The surface this nanobody covers is mostly helical, a patch of leucine and phenylalanine side chains bordered by serines, charged residues and short loops. It belongs to a DUF4158 domain-containing protein from an unclassified Thermoactinomyces, and the sequence used may be just one domain of that protein.

Target sequence: MSPAQAFIHRKELERVYKPSGEEVRFVYELTRGPKSLLSAMILLKTSQRLGYFPKLEEVPAQIVDYIRDRMKLPLLLL

Starting nanobody: EVQLLESGGGLVQPGGSLRLSCAASGRTSNIFLMAWFRQAPGKERELVSEILALGVTDYADSVKGRFTISRDNSKNTLYLQMNSLKPEDTAVYYCNALLIASLSSARYWGQGTLVTVSS

Backbone model:
Amino acid sequence: MSPAQAFIHRKELERVYKPSGEEVRFVYELTRGPKSLLSAMILLKTSQRLGYFPKLEEVPAQIVDYIRDRMKLPLLLL
Amino acid sequence: EVQLLESGGGLVQPGGSLRLSCAASGRTSNIFLMAWFRQAPGKERELVSEILALGVTDYADSVKGRFTISRDNSKNTLYLQMNSLKPEDTAVYYCNALLIASLSSARYWGQGTLVTVSS
């Protein structure tokens, strides 16, 4: 678990971190392969809230898992 | 806008090592990923390695295990450590930065640094 260990409620995950169809298409055009796709979407969604690009260790696992699930990507990424 | 300046290229014997550097200046906080590409004589430019702002790295199969990409954010500098060099690694190596704003993107390129691996 990253240093930011606070539990995030489902409604906040959906409000802030749910990828839109347009965002999915954008990321697919920038990167290839499931590892890069997951990383790119995490960067896009987290930067929208933070105003900067975080390091992986700064992103709570709950957010990573949520985005992975919404994009239907393999569990062993990242 | 981002400016990129590569250095560290040169002539090296097979089995040798080189470390490429790419100094980035300008709007570096907006860099989504950085990458190394290379172009050998008579061939198309190909991706060698990339590092996303999140810190995730990826490599072309031909260099995996021999090359290591890294970034020093305090110096805004991208590195490529190239070990166990082979003649087929001979190419001009280009630094690349991908920036995003909203749902638009732009790529910026350096001028390249020549790496020659030869006896």

All structures and binding effects here come from computation, not from experiment. Residues are numbered sequentially along each chain, without an antibody numbering scheme.

At the start, the binder's CDR1 loop sits by the target's Phe53, CDR2 lies along the target's Lys35 to Leu43 and reaches Leu56, and CDR3 covers the target's Glu22 to Leu30. Each mutant carries one or two swaps in the binder and is compared with the parent, the best design so far.

What does F32Y, in CDR1, do to the design?

Result: computed binding goes down. The binder's Phe32 rests against the target's Ala40, Leu43 and Phe53, whereas the mutant cannot be placed reliably on the target. Tyrosine adds only a hydroxyl, which may be hard to accommodate among these nonpolar neighbours.

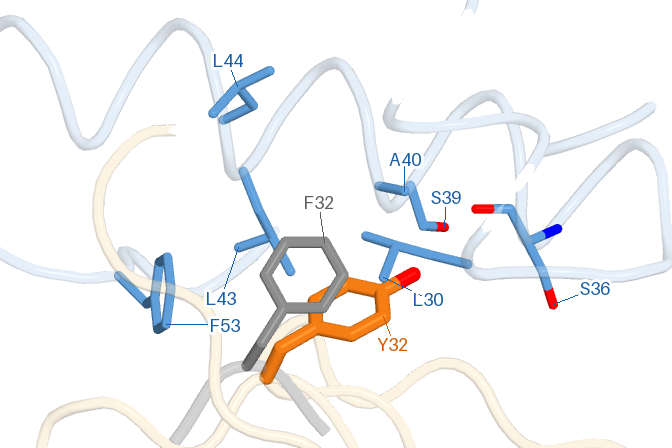
F32Y near the target's Ala40, Leu43 and Phe53, with the old side chain gray, the new one orange and target residues blue. Throughout, dashed lines are the polar contacts of just the one model drawn; the text follows the consensus of the predictions, so the two can differ.

What about F32V, together with D58T in CDR2?

Result: computed binding falls sharply, and the mutant's position is again uncertain. Valine may be too small to fill the space of the binder's Phe32. However, the binder's Asp58, which grazes the target's Ser36, changes too, so neither swap can be blamed alone.

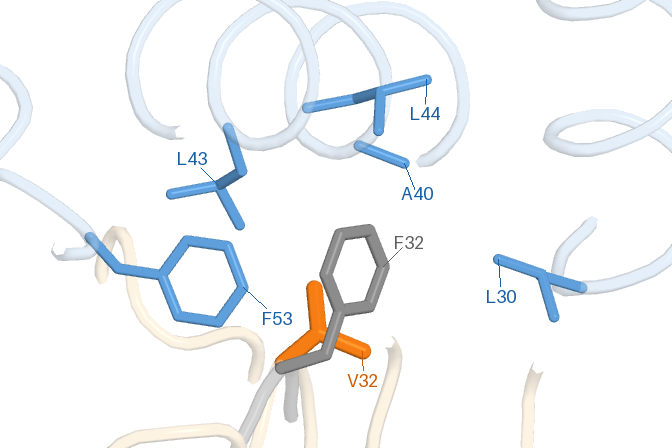
F32V beside the target's Ala40, Leu43 and Phe53.

How does L54F, in CDR2, compare with the parent?

Result: computed binding holds level, and the parent stays. The binder's Leu54 touches the target's Ser39, Ile42, Leu43, Lys55 and Leu56. Phenylalanine keeps these and reaches Pro54 and Val59 as well, so covering more surface here brings no evident reward.

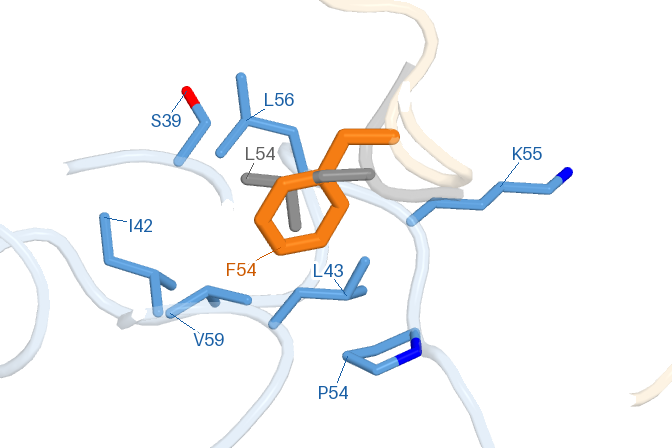
L54F among the target's Ser39, Ile42, Leu43 and Pro54 to Leu56.

What happens when CDR3 takes L103D and S104D?

Result: there is a large drop in computed binding, with no dependable model of the complex. The binder's Leu103 lies against the target's Glu22, Glu23 and Phe26, and its Ser104 skims Phe26. The aspartates remove a hydrophobic contact and bring negative charge toward the glutamates, a plausible cause of the loss.

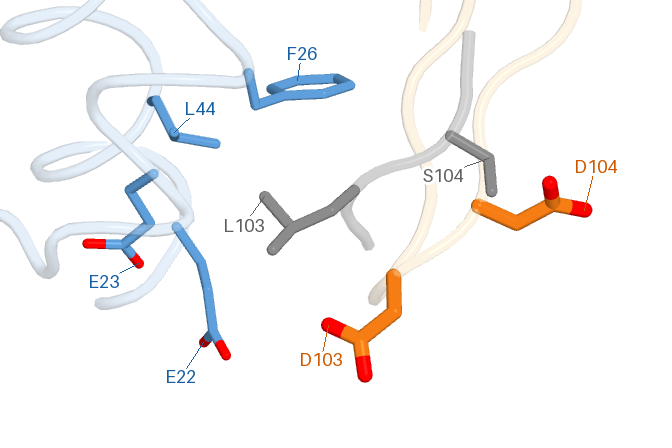
L103D and S104D near the target's Glu22, Glu23 and Phe26.

How do N30R in CDR1 and S105Y in CDR3 fare together?

Result: computed binding goes up, and this mutant becomes the parent. The binder's Ser105 meets the target's Phe26, while tyrosine spreads onto Leu30 too, offering a ring to a nonpolar surface. The binder's Asn30 brushes the target's Phe53, and arginine extends that light contact to Gly51 and Tyr52. Either swap, or both, could supply the gain.

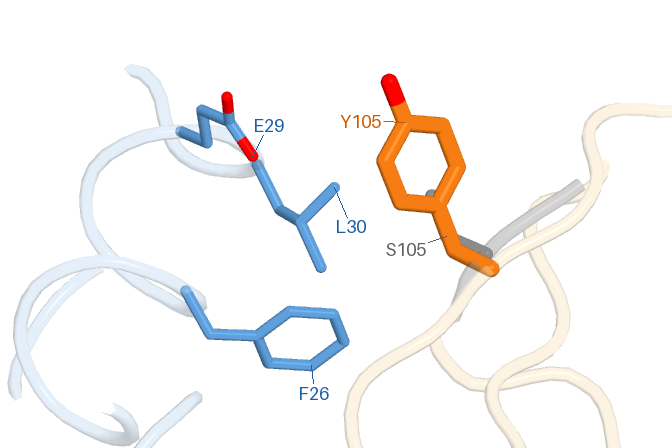
S105Y beside the target's Phe26, Glu29 and Leu30.

Does I100L, in CDR3, make a difference?

Result: computed binding goes down. Both side chains touch the target's Phe26 and Phe53, and the binder's Phe32 even gains contact with the target's Leu30, so the contacts do not explain the loss. Isoleucine branches closer to the backbone and may fit between the rings better.

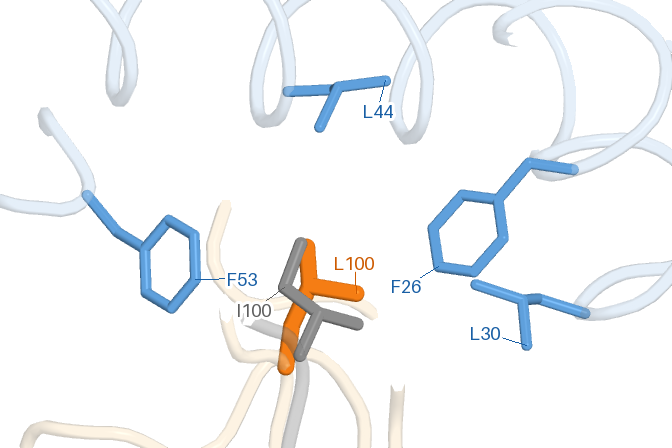
I100L with the target's Phe26, Leu30, Leu44 and Phe53.

And the reverse exchange in CDR2, L52I?

Result: computed binding barely moves, so the parent is kept. Either residue lies against the target's Ser36, Ser39, Ala40 and Leu43, and in the mutant the binder's Arg30 settles more closely on the target's Phe53. This stretch of helix seems to accept either branching pattern.

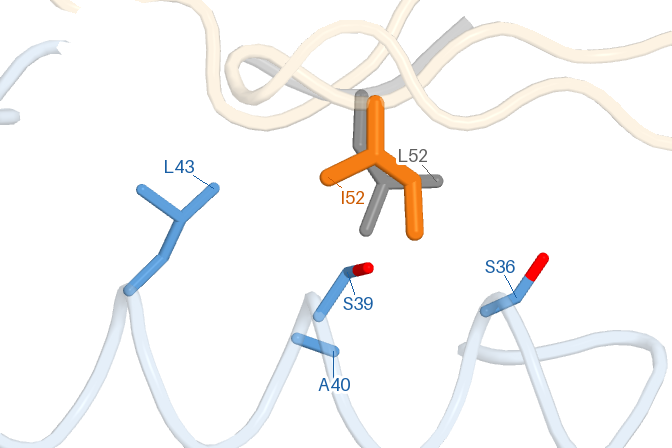
L52I against the target's Ser36, Ser39, Ala40 and Leu43.

What follows from T57I in CDR2 with Y105K in CDR3?

Result: computed binding is about the same, and neither swap is kept. The binder's Thr57 just reaches the target's Lys35, while isoleucine makes no lasting contact. Lys105 touches the target's Phe26 and Leu30 as tyrosine does, perhaps through the hydrocarbon part of its long chain. Elsewhere, the binder's Glu50 moves its hydrogen bond from the target's Ser36 to Thr31.

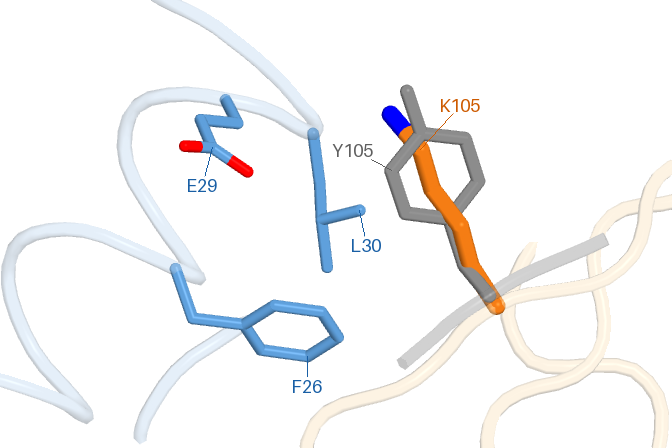
Y105K beside the target's Phe26, Glu29 and Leu30.

What does L54D do in CDR2?

Result: computed binding rises sharply, making this the new parent. The binder's Asp54 gives up leucine's contact with the target's Ile42, stays against Leu43, Lys55 and Leu56, and forms a hydrogen bond to Ser39. A short carboxylate appears well placed to meet that serine's hydroxyl. The positive charge of Lys55 may also help, although no salt bridge is seen.

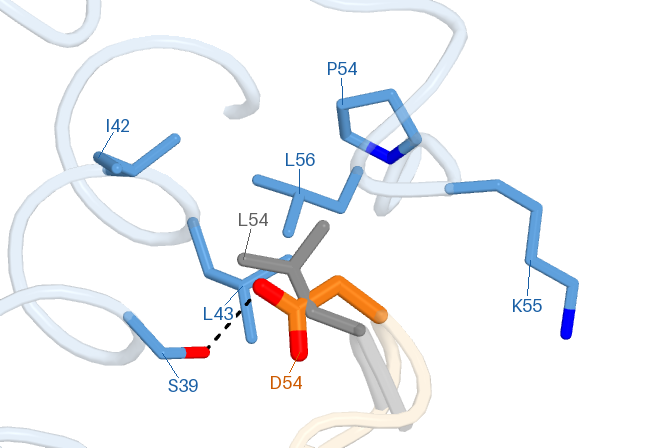
L54D near the target's Ser39, Leu43, Lys55 and Leu56.

Does S102G, in CDR3, change anything?

Result: computed binding is essentially unchanged, and serine stays. With or without its side chain, this binder residue has only glancing contact with the target's Phe26 and Leu44, which suggests that the hydroxyl contributes little.

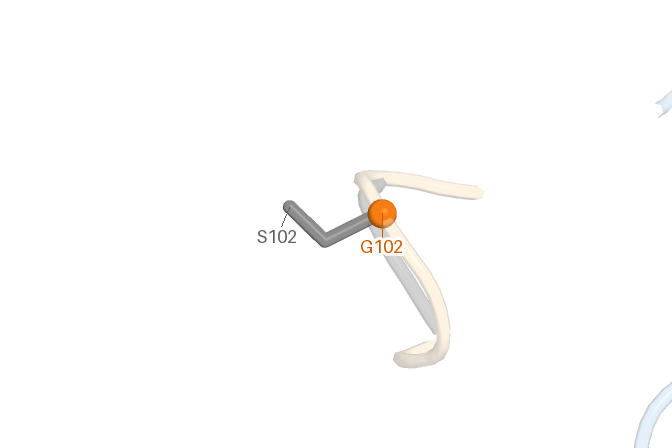
S102G, with no target residue close enough to be drawn.

How does a mutant with I31L in CDR1 and D54F in CDR2 fare?

Result: computed binding goes down by a wide margin. Binder position 31 only skims the target's Phe53, before and after. Phe54 adds contact with the target's Ile42 and Pro54 but cannot hydrogen-bond to Ser39, and the binder's Glu50 loses its bond to the target's Ser36. This mutant cannot separate the effects of the two swaps.

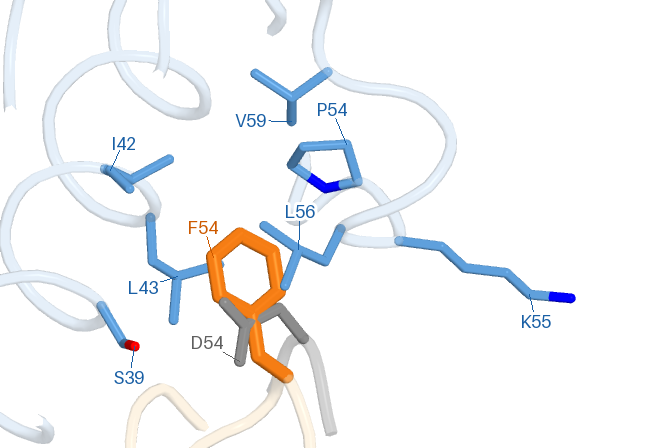
D54F among the target's Ser39, Ile42, Leu43 and Pro54 to Leu56.

What does D54F do by itself?

Result: computed binding goes down, though less steeply. The ring lies against the target's Ile42, Leu43 and Pro54 to Leu56, apparently a poor trade for the bond to Ser39. The deeper fall of the double mutant hints that I31L carries its own cost, which that residue's faint contact does not explain.

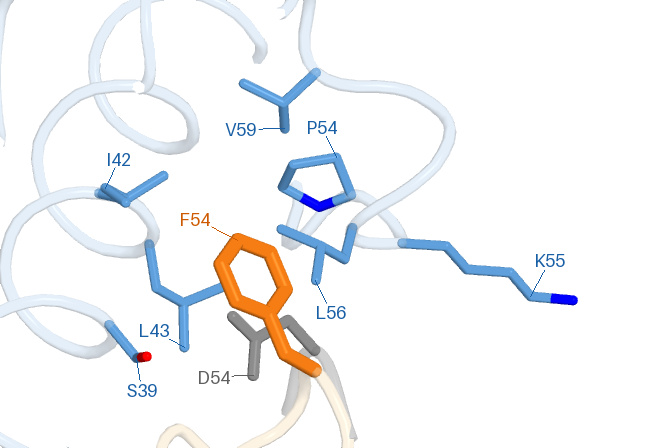
D54F with the target's Ser39, Ile42, Leu43, Lys55 and Leu56.

What comes of D58N, in CDR2?

Result: computed binding goes up, and the swap is carried forward. The binder's Asp58 hovers by the target's Gly33, Lys35 and Ser36, whereas asparagine hydrogen-bonds to the backbone of the target's Arg32. Its amide can donate a hydrogen bond as well as accept one, which may suit this loop.

Neighbours shift too. The binder's Glu50 bonds to the target's Thr31 instead of Ser36, and the binder's Phe32 gains the target's Leu30. The binder's Leu47 and Leu52 ease away from the target's Arg32 and Ser36, respectively.

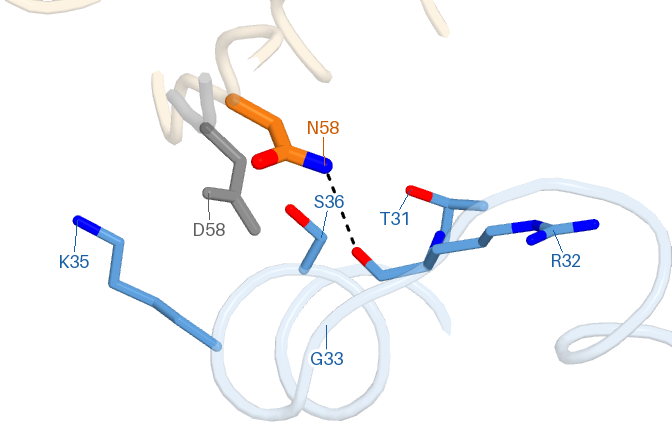
D58N beside the target's Thr31, Arg32, Gly33 and Ser36.

What if R30F in CDR1 is combined with N58W in CDR2?

Result: the mutant shows a large fall in computed binding. In the current parent, the binder's Arg30 hydrogen-bonds to the backbone of the target's Gly51 and leans on Phe53, but phenylalanine keeps only a faint touch on Phe53. Trp58 rests on the target's Arg32 without the backbone bond, and the binder's Glu50 no longer bonds to the target's Thr31. The lost polar contacts are a likely cause, though each swap's share is unknown.

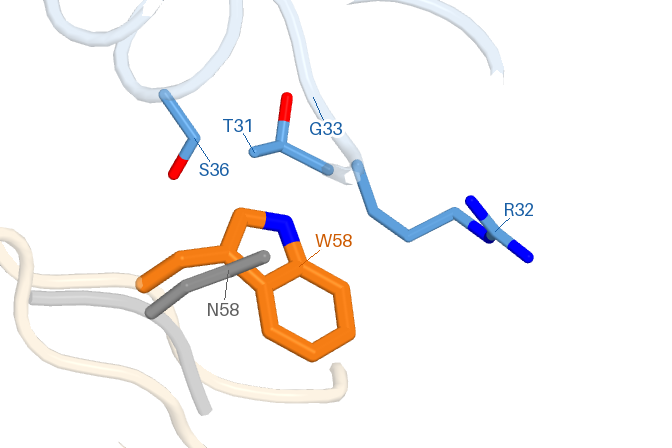
N58W near the target's Thr31, Arg32, Gly33 and Ser36.

How does D54L, restoring the starting residue, compare?

Result: computed binding goes down. Leucine regains the target's Ile42 and forfeits the hydrogen bond to Ser39. New contacts elsewhere, including a bond from the binder's Asn58 to the target's Thr31, do not make up the difference. The preference for aspartate thus persists in this parent.

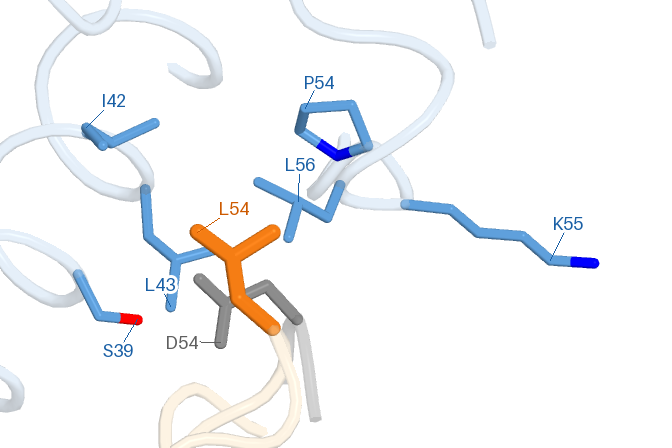
D54L among the target's Ser39, Ile42, Leu43, Lys55 and Leu56.

And D54E, at the same position?

Result: computed binding drops steeply. Glutamate retains only the contact with the target's Leu56, losing Ser39, Leu43 and Lys55, and the binder's Ala53 also comes away from Leu43. Since the charge is unchanged, aspartate's advantage probably depends on length: an extra carbon seems to carry the carboxylate out of position.

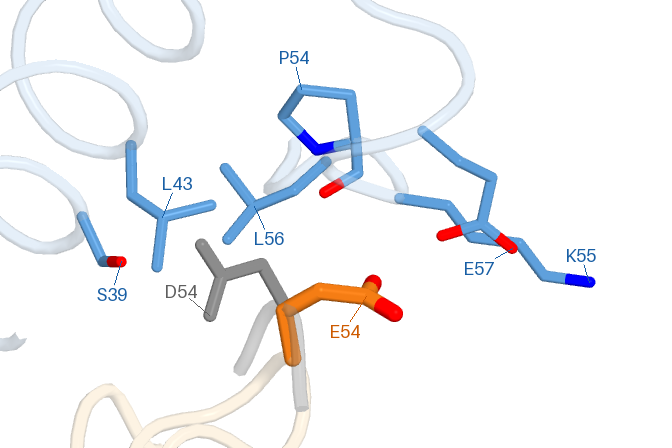
D54E near the target's Ser39, Leu43, Lys55, Leu56 and Glu57.

What do T57P and N58F do together in CDR2?

Result: down goes computed binding. The binder's Thr57 grazes the target's Lys35 and Ser36, and proline only Ser36. Phe58 lies on the target's Arg32, but its ring cannot replace asparagine's backbone bond, and the binder's Ala53 loses the target's Leu43. Proline may also constrain the loop, so the cause remains unassigned.

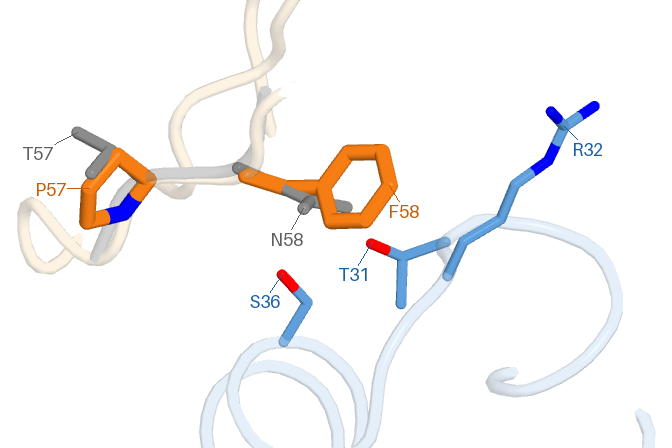
N58F and T57P beside the target's Thr31, Arg32 and Ser36.

How does F32I, in CDR1, turn out?

Result: computed binding stays about level, and the parent is retained. Isoleucine keeps the target's Ala40, Leu43 and Phe53 but not Leu30, suggesting that a ring is not essential. The binder's Arg30 and Asn58 lose their backbone bonds while its Glu50 gains a bond to the target's Ser36, so different sets of contacts can apparently balance out.

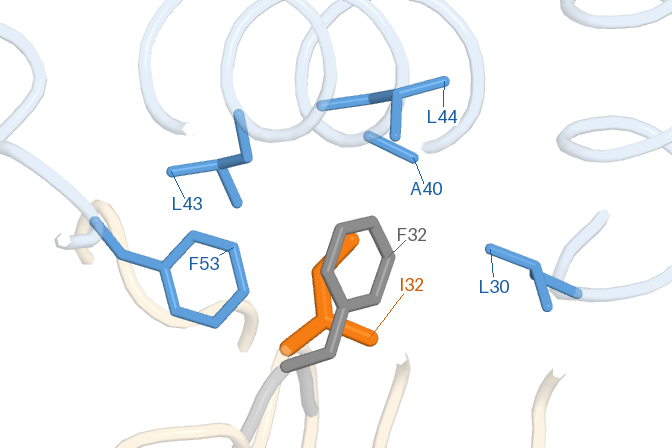
F32I with the target's Leu30, Ala40, Leu43 and Phe53.

The best design overall carries N30R, L54D, D58N and S105Y. Its computed binding is far above that of the starting nanobody, and its interface is predicted with confidence.

Final nanobody: EVQLLESGGGLVQPGGSLRLSCAASGRTSRIFLMAWFRQAPGKERELVSEILADGVTNYADSVKGRFTISRDNSKNTLYLQMNSLKPEDTAVYYCNALLIASLSYARYWGQGTLVTVSS

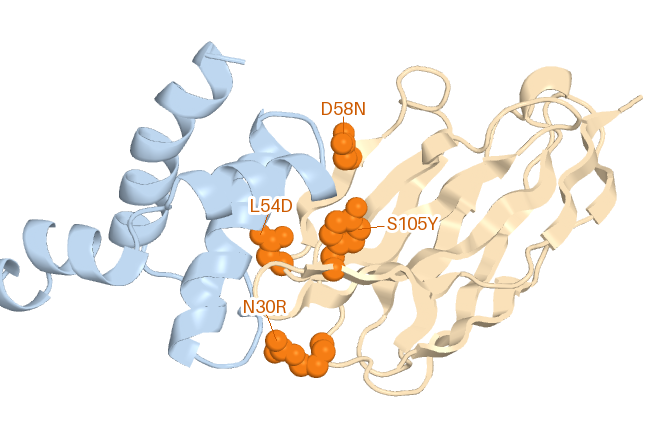
The whole final complex, with the target pale blue, the binder pale orange and the side chains that differ from the start as orange spheres.

For this target, the predictions favor a hydrophobic centre with well-placed polar residues around it. The target's Ala40, Leu43 and Phe53 take a sizeable nonpolar side chain at binder position 32, phenylalanine or isoleucine. Leucine or isoleucine serves at binder position 52, while isoleucine is preferred at 100, against the target's Phe26 and Phe53. The binder's Leu98, Leu103 and a long or aromatic residue at 105 cover the helix bearing the target's Phe26 and Leu30.

At the edges, the clearest predicted gain comes from aspartate at binder position 54, bonded to the target's Ser39. Asparagine at 58 is favored over aspartate beside the backbone of the target's Arg32. Arginine at 30 can reach the backbone of the target's Gly51, although its benefit is seen only together with Tyr105.

The predictions argue against tyrosine at binder position 32, leucine at 100, and glutamate, leucine or phenylalanine in place of Asp54. On the less direct evidence of paired swaps, they also discourage valine at 32, aromatic rings at 30 and 58, and acidic residues at 103 and 104, near the target's Glu22 and Glu23.